Side-chain requirements of a nanobody designed against PilZ

The target is the pilus assembly protein PilZ from Pseudomonas, or possibly one domain of it, with the sequence: MSATSVNSPAQLDYGLDTPTGRITRSAECRIGLEQVENDPFCFAIRVPAPLPEDLEQARTLVLRVEGRRLQGTVRHSERLEDDSLRLVVEPD

The starting binder is a nanobody (VHH) of 123 residues, with the sequence: QWQLVESGGGLVQAGGSLRLSCTASGFTHPISVMGWYRQTAGNEREWVAFIHSGVLIFYADSVKGRFTISRDNAKNTVYLQMNSLKPEDTAVYYCAAQTRYLRGGRIIRDRYWGQGTPVTVSS

In silico complex, binder last:
């Protein structure tokens, strides 16, 4: 149940905007859960490359990991030097 | 009228334990995040432990392994079990909560703080 999980199998459902409307994509991947420095009201996930398609454009996220369901709004995301993606999430 | 009511603070010897409680009442919107900050005289507040959605828990490094946060959703209450207390844990401990709701198609998040409960750890 640690918030600093490094590499856990997860199911991601993420919403994004396209020119023709909002869509939801699903992916199975491994993720890390991280604290957000200086903002304990948010959490972050880190997704290693190769990234699920269009994950950088995600605006909403539903995450199933270790038998838990987490949901929220993506505040922003950042591609890291190792090509992983870090998404900061405001929980629902 | 909303309330966050803290209890359980007090004076304890180093190595001892305390259990803090915070009960939320009068909120008209769901509470998505609850947790604890602390503040020592002359310093900024620092976060201690937070629980998101009742299932995701974060601890500050200084309290990991010694403090445990939990939430009773039926009572809308968050607890902080503080074990192996040290003099540097002396602070006023504040309950914090964040609500989440929709208004006009927008997600609104509001943050709330209690009045604090003092904890003193003597050596």
């Amino acid at each position: 149940m640690s918030a600093t999980s490094v590499n856990s199998p997860a199911q991601l459902d993420y919403g994004l905007d396209t020119p023709t409307g909002r869509i939801t994509r699903s992916a199975e991947c491994r993720i890390g859960l991280e604290q957000v420095e200086n903002d304990p009201f948010c959490f972050a996930i880190r997704v290693p490359a190769p990234l699920p398609e269009d994950l950088e454009q995600a605006r909403t996220l539903v995450l199933r990991v270790e038998g838990r369901r987490l949901q929220g709004t993506v505040r922003h995301s950042e591609r890291l030097e190792d090509d992983s993606l870090r998404l900061v999430v405001e929980p629902d | 009228q909303w309330q966050l009511v803290e209890s359980g603070g007090g004076l304890v010897q180093a190595g001892g334990s305390l259990r803090l409680s915070c009960t939320a009442s009068g909120f008209t919107h769901p509470i998505s995040v609850m947790g604890w900050y602390r503040q020592t005289a002359g310093n900024e507040r620092e976060w201690v432990a937070f629980i998101h959605s009742g299932v995701l828990i974060f601890y500050a490094d200084s309290v990991k392994g010694r403090f445990t946060i939990s939430r009773d959703n039926a009572k809308n209450t968050v607890y902080l079990q503080m074990n192996s207390l040290k003099p540097e844990d002396t602070a006023v401990y504040y309950c914090a909560a964040q609500t989440r709701y929709l208004r006009g198609g927008r997600i609104i998040r509001d943050r709330y703080w209690g009045q604090g409960t003092p904890v003193t750890v003597s050596s």

Residues are numbered sequentially along each chain, without an antibody numbering scheme. The site centres on a target loop containing Asp39, Pro40, Phe41 and Cys42. The binder's CDR2 covers part of this loop and a largely nonpolar surface formed by target Ala3, Phe43 and Leu70, while CDR3 reaches a polar, acidic patch at target Thr73, Glu90 and Asp92.

All structures and effects on binding described here are computed rather than measured. Each candidate makes one mutation in the working design, meaning the best design so far, which is replaced only when a candidate is predicted to surpass it.

1. Arg109→Lys changes a CDR3 residue that forms salt bridges with target Glu90 and Asp92 and hydrogen bonds to Thr73 and the backbone of Glu90 and Pro91. The mutation is predicted to diminish binding. No reliable pose emerges for the lysine variant. Since the charge is conserved, the likely loss is the reach and hydrogen-bonding geometry of arginine.

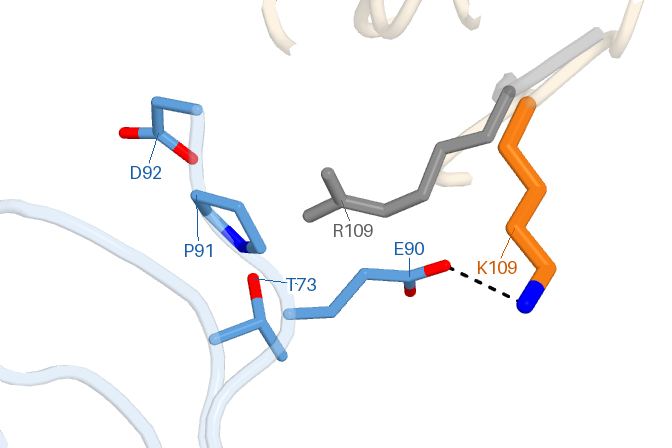
Binder Arg109→Lys near target Thr73, Glu90, Pro91 and Asp92, with the old side chain in gray, the new one in orange and target residues in blue. In every panel, a dashed line is a polar contact in that particular model; only those that persist from model to model count as bonds in the text.

2. Ile107→Pro alters a CDR3 position that only grazes target Thr73. Computed binding goes up, and this candidate becomes the working design. Proline touches Thr73 just as lightly, while the backbone of binder Val55 gains a hydrogen bond to target Arg68. The local contacts do not explain the gain, but proline may restrain CDR3 in a shape that suits the site.

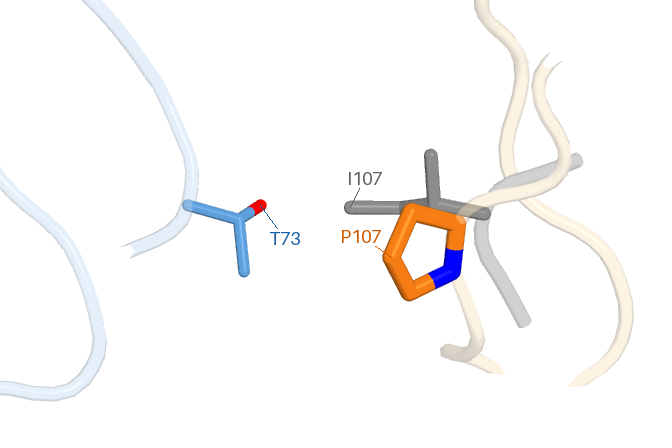
Binder Ile107→Pro beside target Thr73.

3. Ser32→Arg lengthens a CDR1 side chain that, in the working design, has marginal contact with target Pro91 and Asp92. Computed binding is essentially unchanged, and serine stays. The arginine rests against Asp92 without forming a salt bridge, while binder His52 and Val55 lose their packing against target Phe43 and Arg68, respectively. These changes may offset one another.

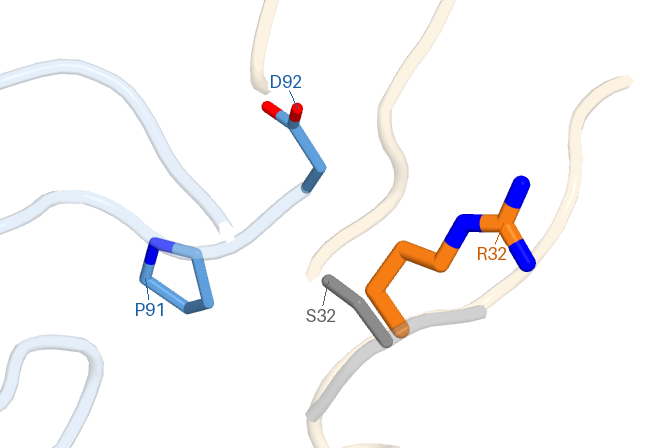
Binder Ser32→Arg with target Pro91 and Asp92.

4. Ser53→Val puts a branched, nonpolar group at a CDR2 position that just reaches target Asp92. The calculation disfavors it. Valine makes no closer contact, and binder Val55 no longer lies against target Arg68. A small hydroxyl side chain plausibly suits this acidic neighbourhood better, although the contacts offer little evidence.

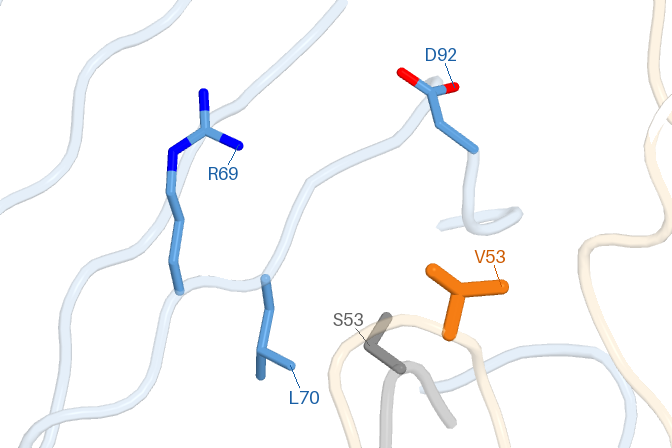
Binder Ser53→Val with target Arg69, Leu70 and Asp92.

5. Arg111→Tyr replaces a CDR3 residue that forms a salt bridge with target Asp39 and lies against Phe41. The mutation is predicted to destabilize the complex severely. The variant cannot be placed on the target with confidence, so its contacts are unknown. Tyrosine could in principle meet the phenyl ring, but it has no positive charge for Asp39, which may be the decisive loss.

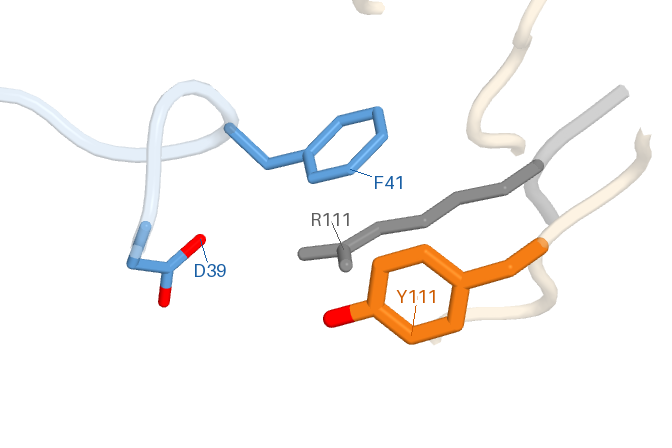
Binder Arg111→Tyr near target Asp39 and Phe41.

6. Leu56→Glu introduces a carboxylate where CDR2 nestles against target Ala3, Leu33, Phe43 and Leu70. Computed binding goes down sharply, and the modelled complex has no dependable arrangement. These neighbours are all nonpolar, so glutamate would probably have to shed its water without finding a compensating partner.

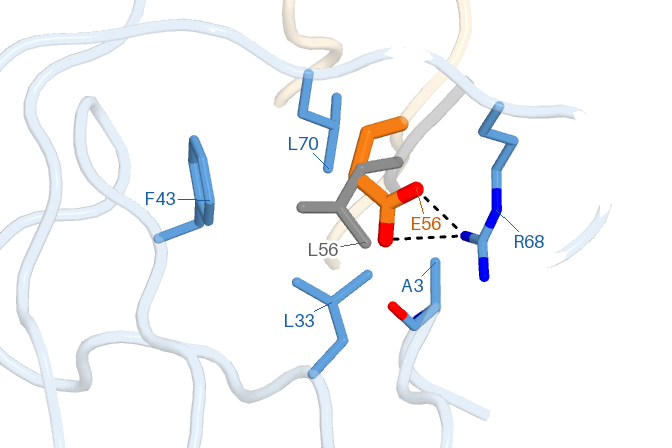
Binder Leu56→Glu among target Ala3, Leu33, Phe43, Arg68 and Leu70.

7. Pro107→Tyr exchanges the CDR3 proline, which brushes target Thr73, for a large aromatic residue. This is predicted to impair binding greatly, and the resulting pose is too uncertain to interpret. With isoleucine, proline and tyrosine now compared, the position appears to prefer a compact, conformationally restricted residue, perhaps because of its effect on loop shape.

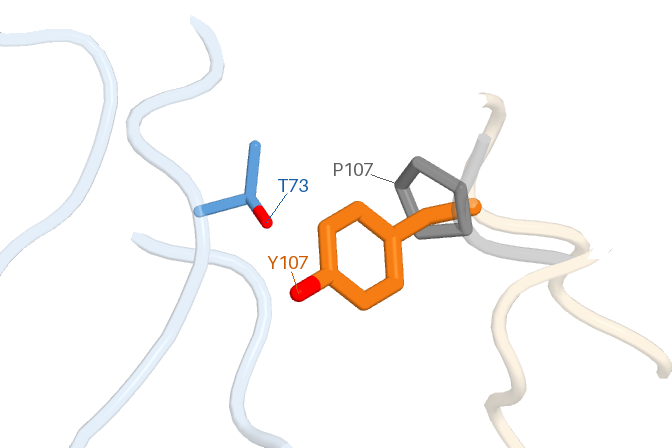
Binder Pro107→Tyr beside target Thr73.

8. Arg109→Ile substitutes a hydrocarbon for the side chain that bonds to target Thr73, Glu90, Pro91 and Asp92. The candidate is disfavored by the calculation. Isoleucine retains only the packing against Glu90. Elsewhere, binder Ser53 gains a hydrogen bond to the backbone of target Asp92, and binder Arg100 gains one to Thr73, but these apparently cannot replace the polar contacts of position 109.

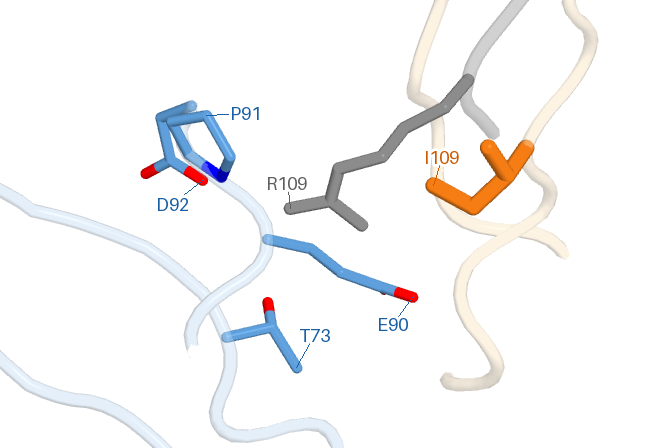
Binder Arg109→Ile with target Thr73, Glu90, Pro91 and Asp92.

9. Tyr59→Glu changes a CDR2 residue in glancing contact with target Gln35. Predicted binding stays about level, so tyrosine is retained. Glutamate is equally peripheral, which probably explains the tolerance. The hydrogen bond from the backbone of binder Val55 to target Arg68 disappears, suggesting that it contributes little.

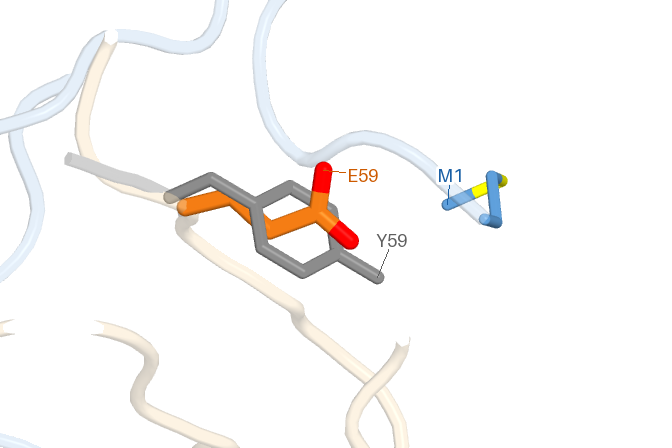
Binder Tyr59→Glu shown with target Met1.

10. Leu56→Val shortens the side chain that meets target Ala3, Leu33, Phe43 and Leu70. The mutation is predicted to diminish binding. Valine reaches only Leu70, and binder Val55 again loses its backbone hydrogen bond to target Arg68. The penalty is milder than with glutamate, which suggests that nonpolar character matters most but that length is also needed to span the patch.

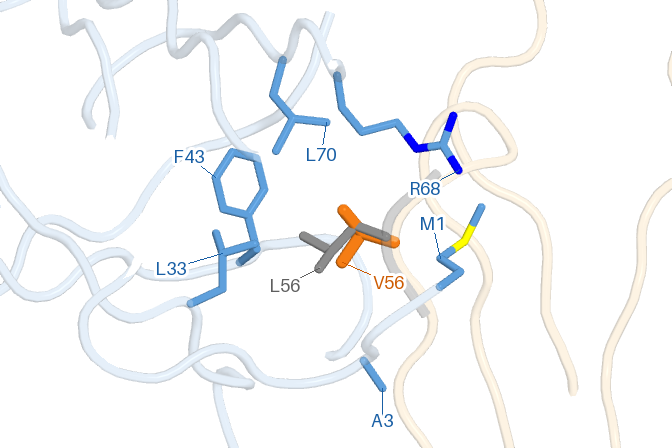
Binder Leu56→Val among target residues including Ala3, Leu33, Phe43 and Leu70.

11. Phe50→Tyr adds a hydroxyl to the CDR2 ring that sits on target Pro40 and Phe41. Computed binding drops steeply, and no trustworthy pose is obtained. The ring may be enclosed so closely that the hydroxyl finds neither room nor a hydrogen-bonding partner.

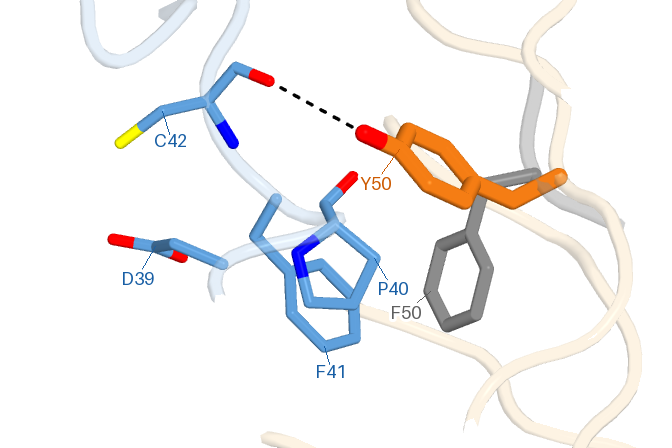
Binder Phe50→Tyr against target Asp39, Pro40, Phe41 and Cys42.

12. Arg100→Val replaces a CDR3 residue that contacts target Asp92 through both packing and a salt bridge. The mutation is predicted to boost binding and joins Pro107 in the working design. Valine keeps the packing, and binder Ser53 gains a hydrogen bond to the Asp92 backbone, while the bond from binder Val55 to target Arg68 is lost. The salt bridge may be dispensable because binder Arg109 also pairs with Asp92, and a smaller residue may let neighbouring groups settle closer.

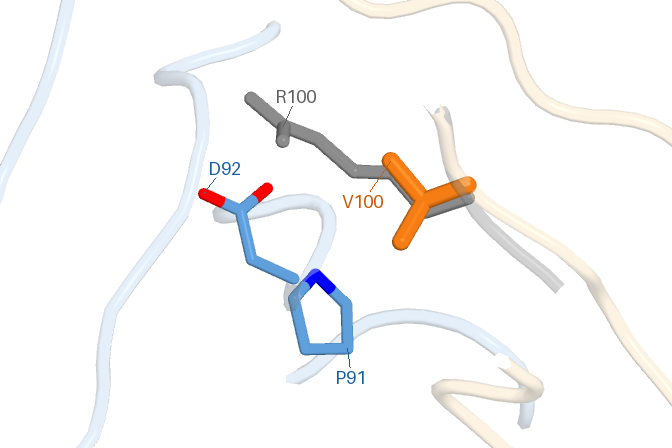
Binder Arg100→Val near target Pro91 and Asp92.

13. Phe58→Ile trades the CDR2 ring that touches target Ala3, Glu34, Gln35 and Phe43 for an aliphatic group. The calculation shows no clear preference, and phenylalanine stays. Isoleucine contacts Ala3, Gln35 and Pro40. Binder Val55 gains packing against target Leu70, while binder His52 loses it against target Phe41. A different hydrophobic shape seems able to serve about equally well here.

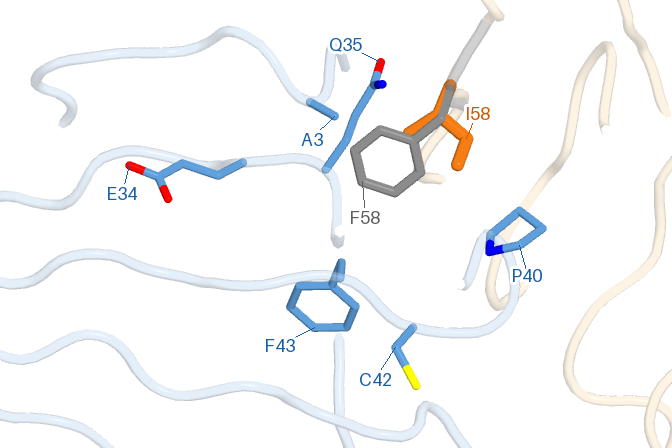
Binder Phe58→Ile with target Ala3, Glu34, Gln35, Pro40, Cys42 and Phe43.

14. Phe58→Asn places a small amide where the same ring meets target Ala3, Glu34, Gln35 and Phe43. It is strongly disfavored by the calculation. Asparagine still touches Ala3 and Gln35 and hydrogen bonds to the Pro40 backbone. Target Gln35 gains a bond to the backbone of binder Tyr59 but loses contact with binder Trp47. Given the tolerance for isoleucine, the new hydrogen bonds seem a poor exchange for nonpolar bulk.

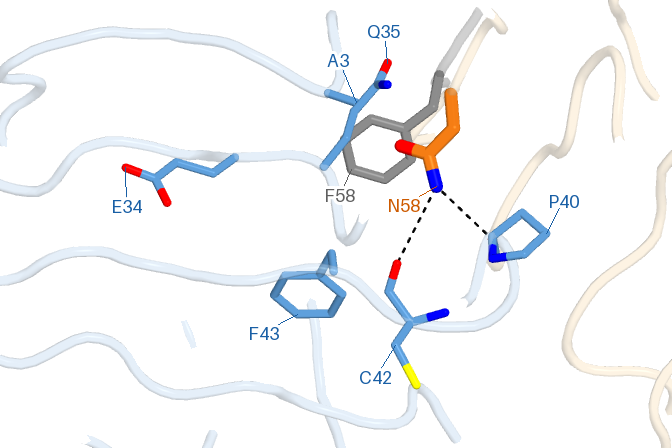
Binder Phe58→Asn with target Ala3, Glu34, Gln35, Pro40, Cys42 and Phe43.

15. Phe50→Trp enlarges the ring resting on target Pro40 and Phe41. The change is predicted to destabilize the complex substantially. Tryptophan only skims Gln35 and Pro40, and binder Tyr37 and His52 lose their packing against Phe41. Binder Trp47 shifts from Gln35 to Phe41, while binder Leu56 and Arg111 gain contacts with target Leu33 and Glu90, respectively. Together with the tyrosine result, this rearrangement suggests a space closely fitted to phenylalanine.

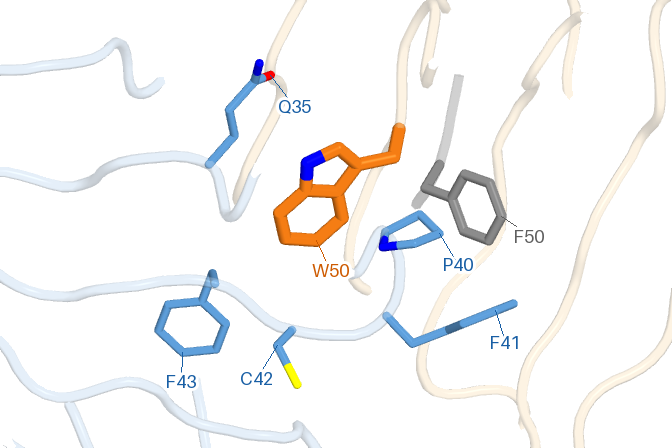
Binder Phe50→Trp near target Gln35, Pro40, Phe41, Cys42 and Phe43.

16. His52→Asp changes a CDR2 residue that hydrogen bonds to the backbone of target Pro40 and fits among Phe41, Cys42, Phe43 and Pro91. Computed binding goes down by a wide margin, leaving no credible pose. A charged aspartate cannot donate a hydrogen bond to a backbone carbonyl and has no ring for packing, so both roles are probably lost.

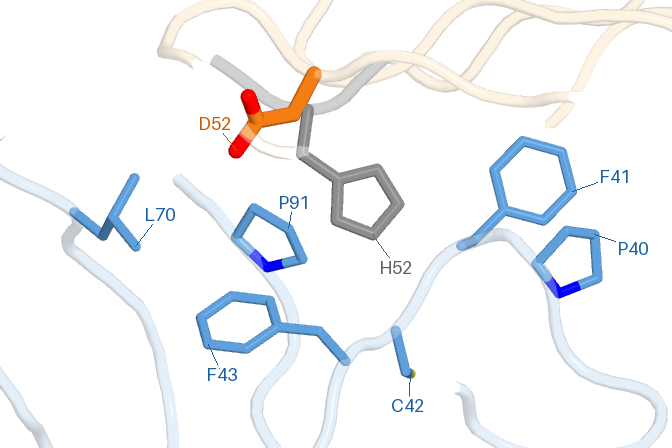
Binder His52→Asp among target Pro40, Phe41, Cys42, Phe43, Leu70 and Pro91.

17. Arg109→Tyr puts a neutral phenol in place of the group that forms salt bridges with target Glu90 and Asp92 and hydrogen bonds to Thr73 and the backbone of Glu90 and Pro91. The mutation is predicted to improve binding and enters the working design. Tyrosine hydrogen bonds to Thr73, Asp92 and the Glu90 backbone, and lies against Thr73 and Glu90. Binder Ser32 gains a bond to the Pro91 backbone, and binder Arg111 takes up a salt bridge with Glu90. Set beside lysine and isoleucine, this suggests that well-placed hydrogen bonds from a long, flat side chain matter more than charge.

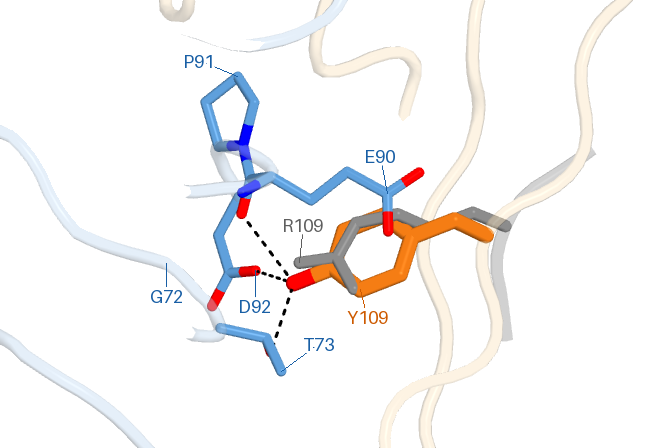
Binder Arg109→Tyr with target Gly72, Thr73, Glu90, Pro91 and Asp92.

18. Arg111→Ser truncates a residue that now pairs with target Asp39 and Glu90 and rests on Phe41, close to the like charge of Arg75. The mutation is predicted to impair binding severely, and the binder's placement becomes uncertain. Serine is presumably too short to keep these contacts and cannot form the salt bridges, a loss that would outweigh any relief of repulsion from Arg75.

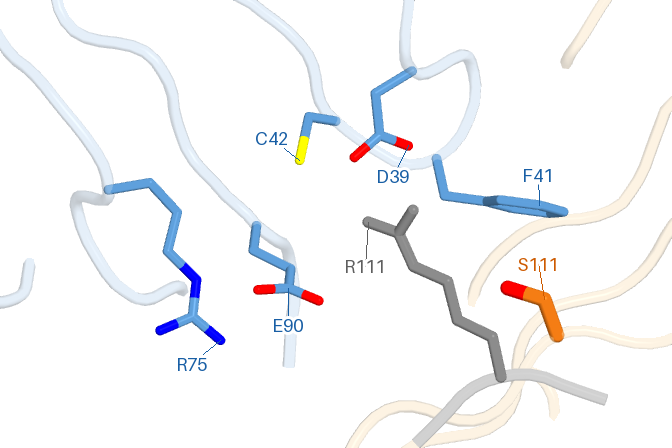
Binder Arg111→Ser near target Asp39, Phe41, Cys42, Arg75 and Glu90.

The best design overall is candidate 17, which carries Arg100→Val, Ile107→Pro and Arg109→Tyr, all in CDR3. Its computed binding is far better than that of the start, and its interface is predicted with confidence.

Its sequence is: QWQLVESGGGLVQAGGSLRLSCTASGFTHPISVMGWYRQTAGNEREWVAFIHSGVLIFYADSVKGRFTISRDNAKNTVYLQMNSLKPEDTAVYYCAAQTVYLRGGRPIYDRYWGQGTPVTVSS

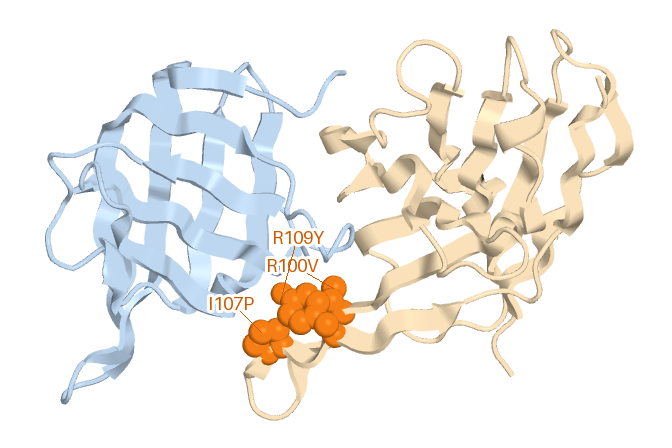
The whole final complex, with the target in pale blue, the binder in pale orange and the mutated side chains Val100, Pro107 and Tyr109 as orange spheres.

The predictions favor a binder that closely encloses the target loop around Pro40 and Phe41. Binder Phe50, His52 and Arg111 carry this part of the interface, supplying a nonpolar ring of the right size, a ring that also hydrogen bonds, and a long cation that reaches target Asp39 and Glu90. Every replacement tried at these positions brings a large predicted penalty. On the adjoining nonpolar surface, the calculation prefers leucine at binder position 56 and a sizeable hydrophobic residue, phenylalanine or isoleucine, at 58.

At the acidic patch around target Glu90 and Asp92, the predictions favor fit and hydrogen bonding over an accumulation of positive charge. The preferred binder residues are tyrosine at 109, valine at 100 and serine at 53, with proline at 107 possibly shaping the loop. Binder positions 32 and 59 each tolerate the one mutation tried. The changes to avoid, according to the calculation, are added bulk at 50 or 107, a carboxylate at 52 or 56, a shorter side chain at 56, a small polar one at 58, loss of the hydrogen bonds at 109, and removal of the arginine at 111.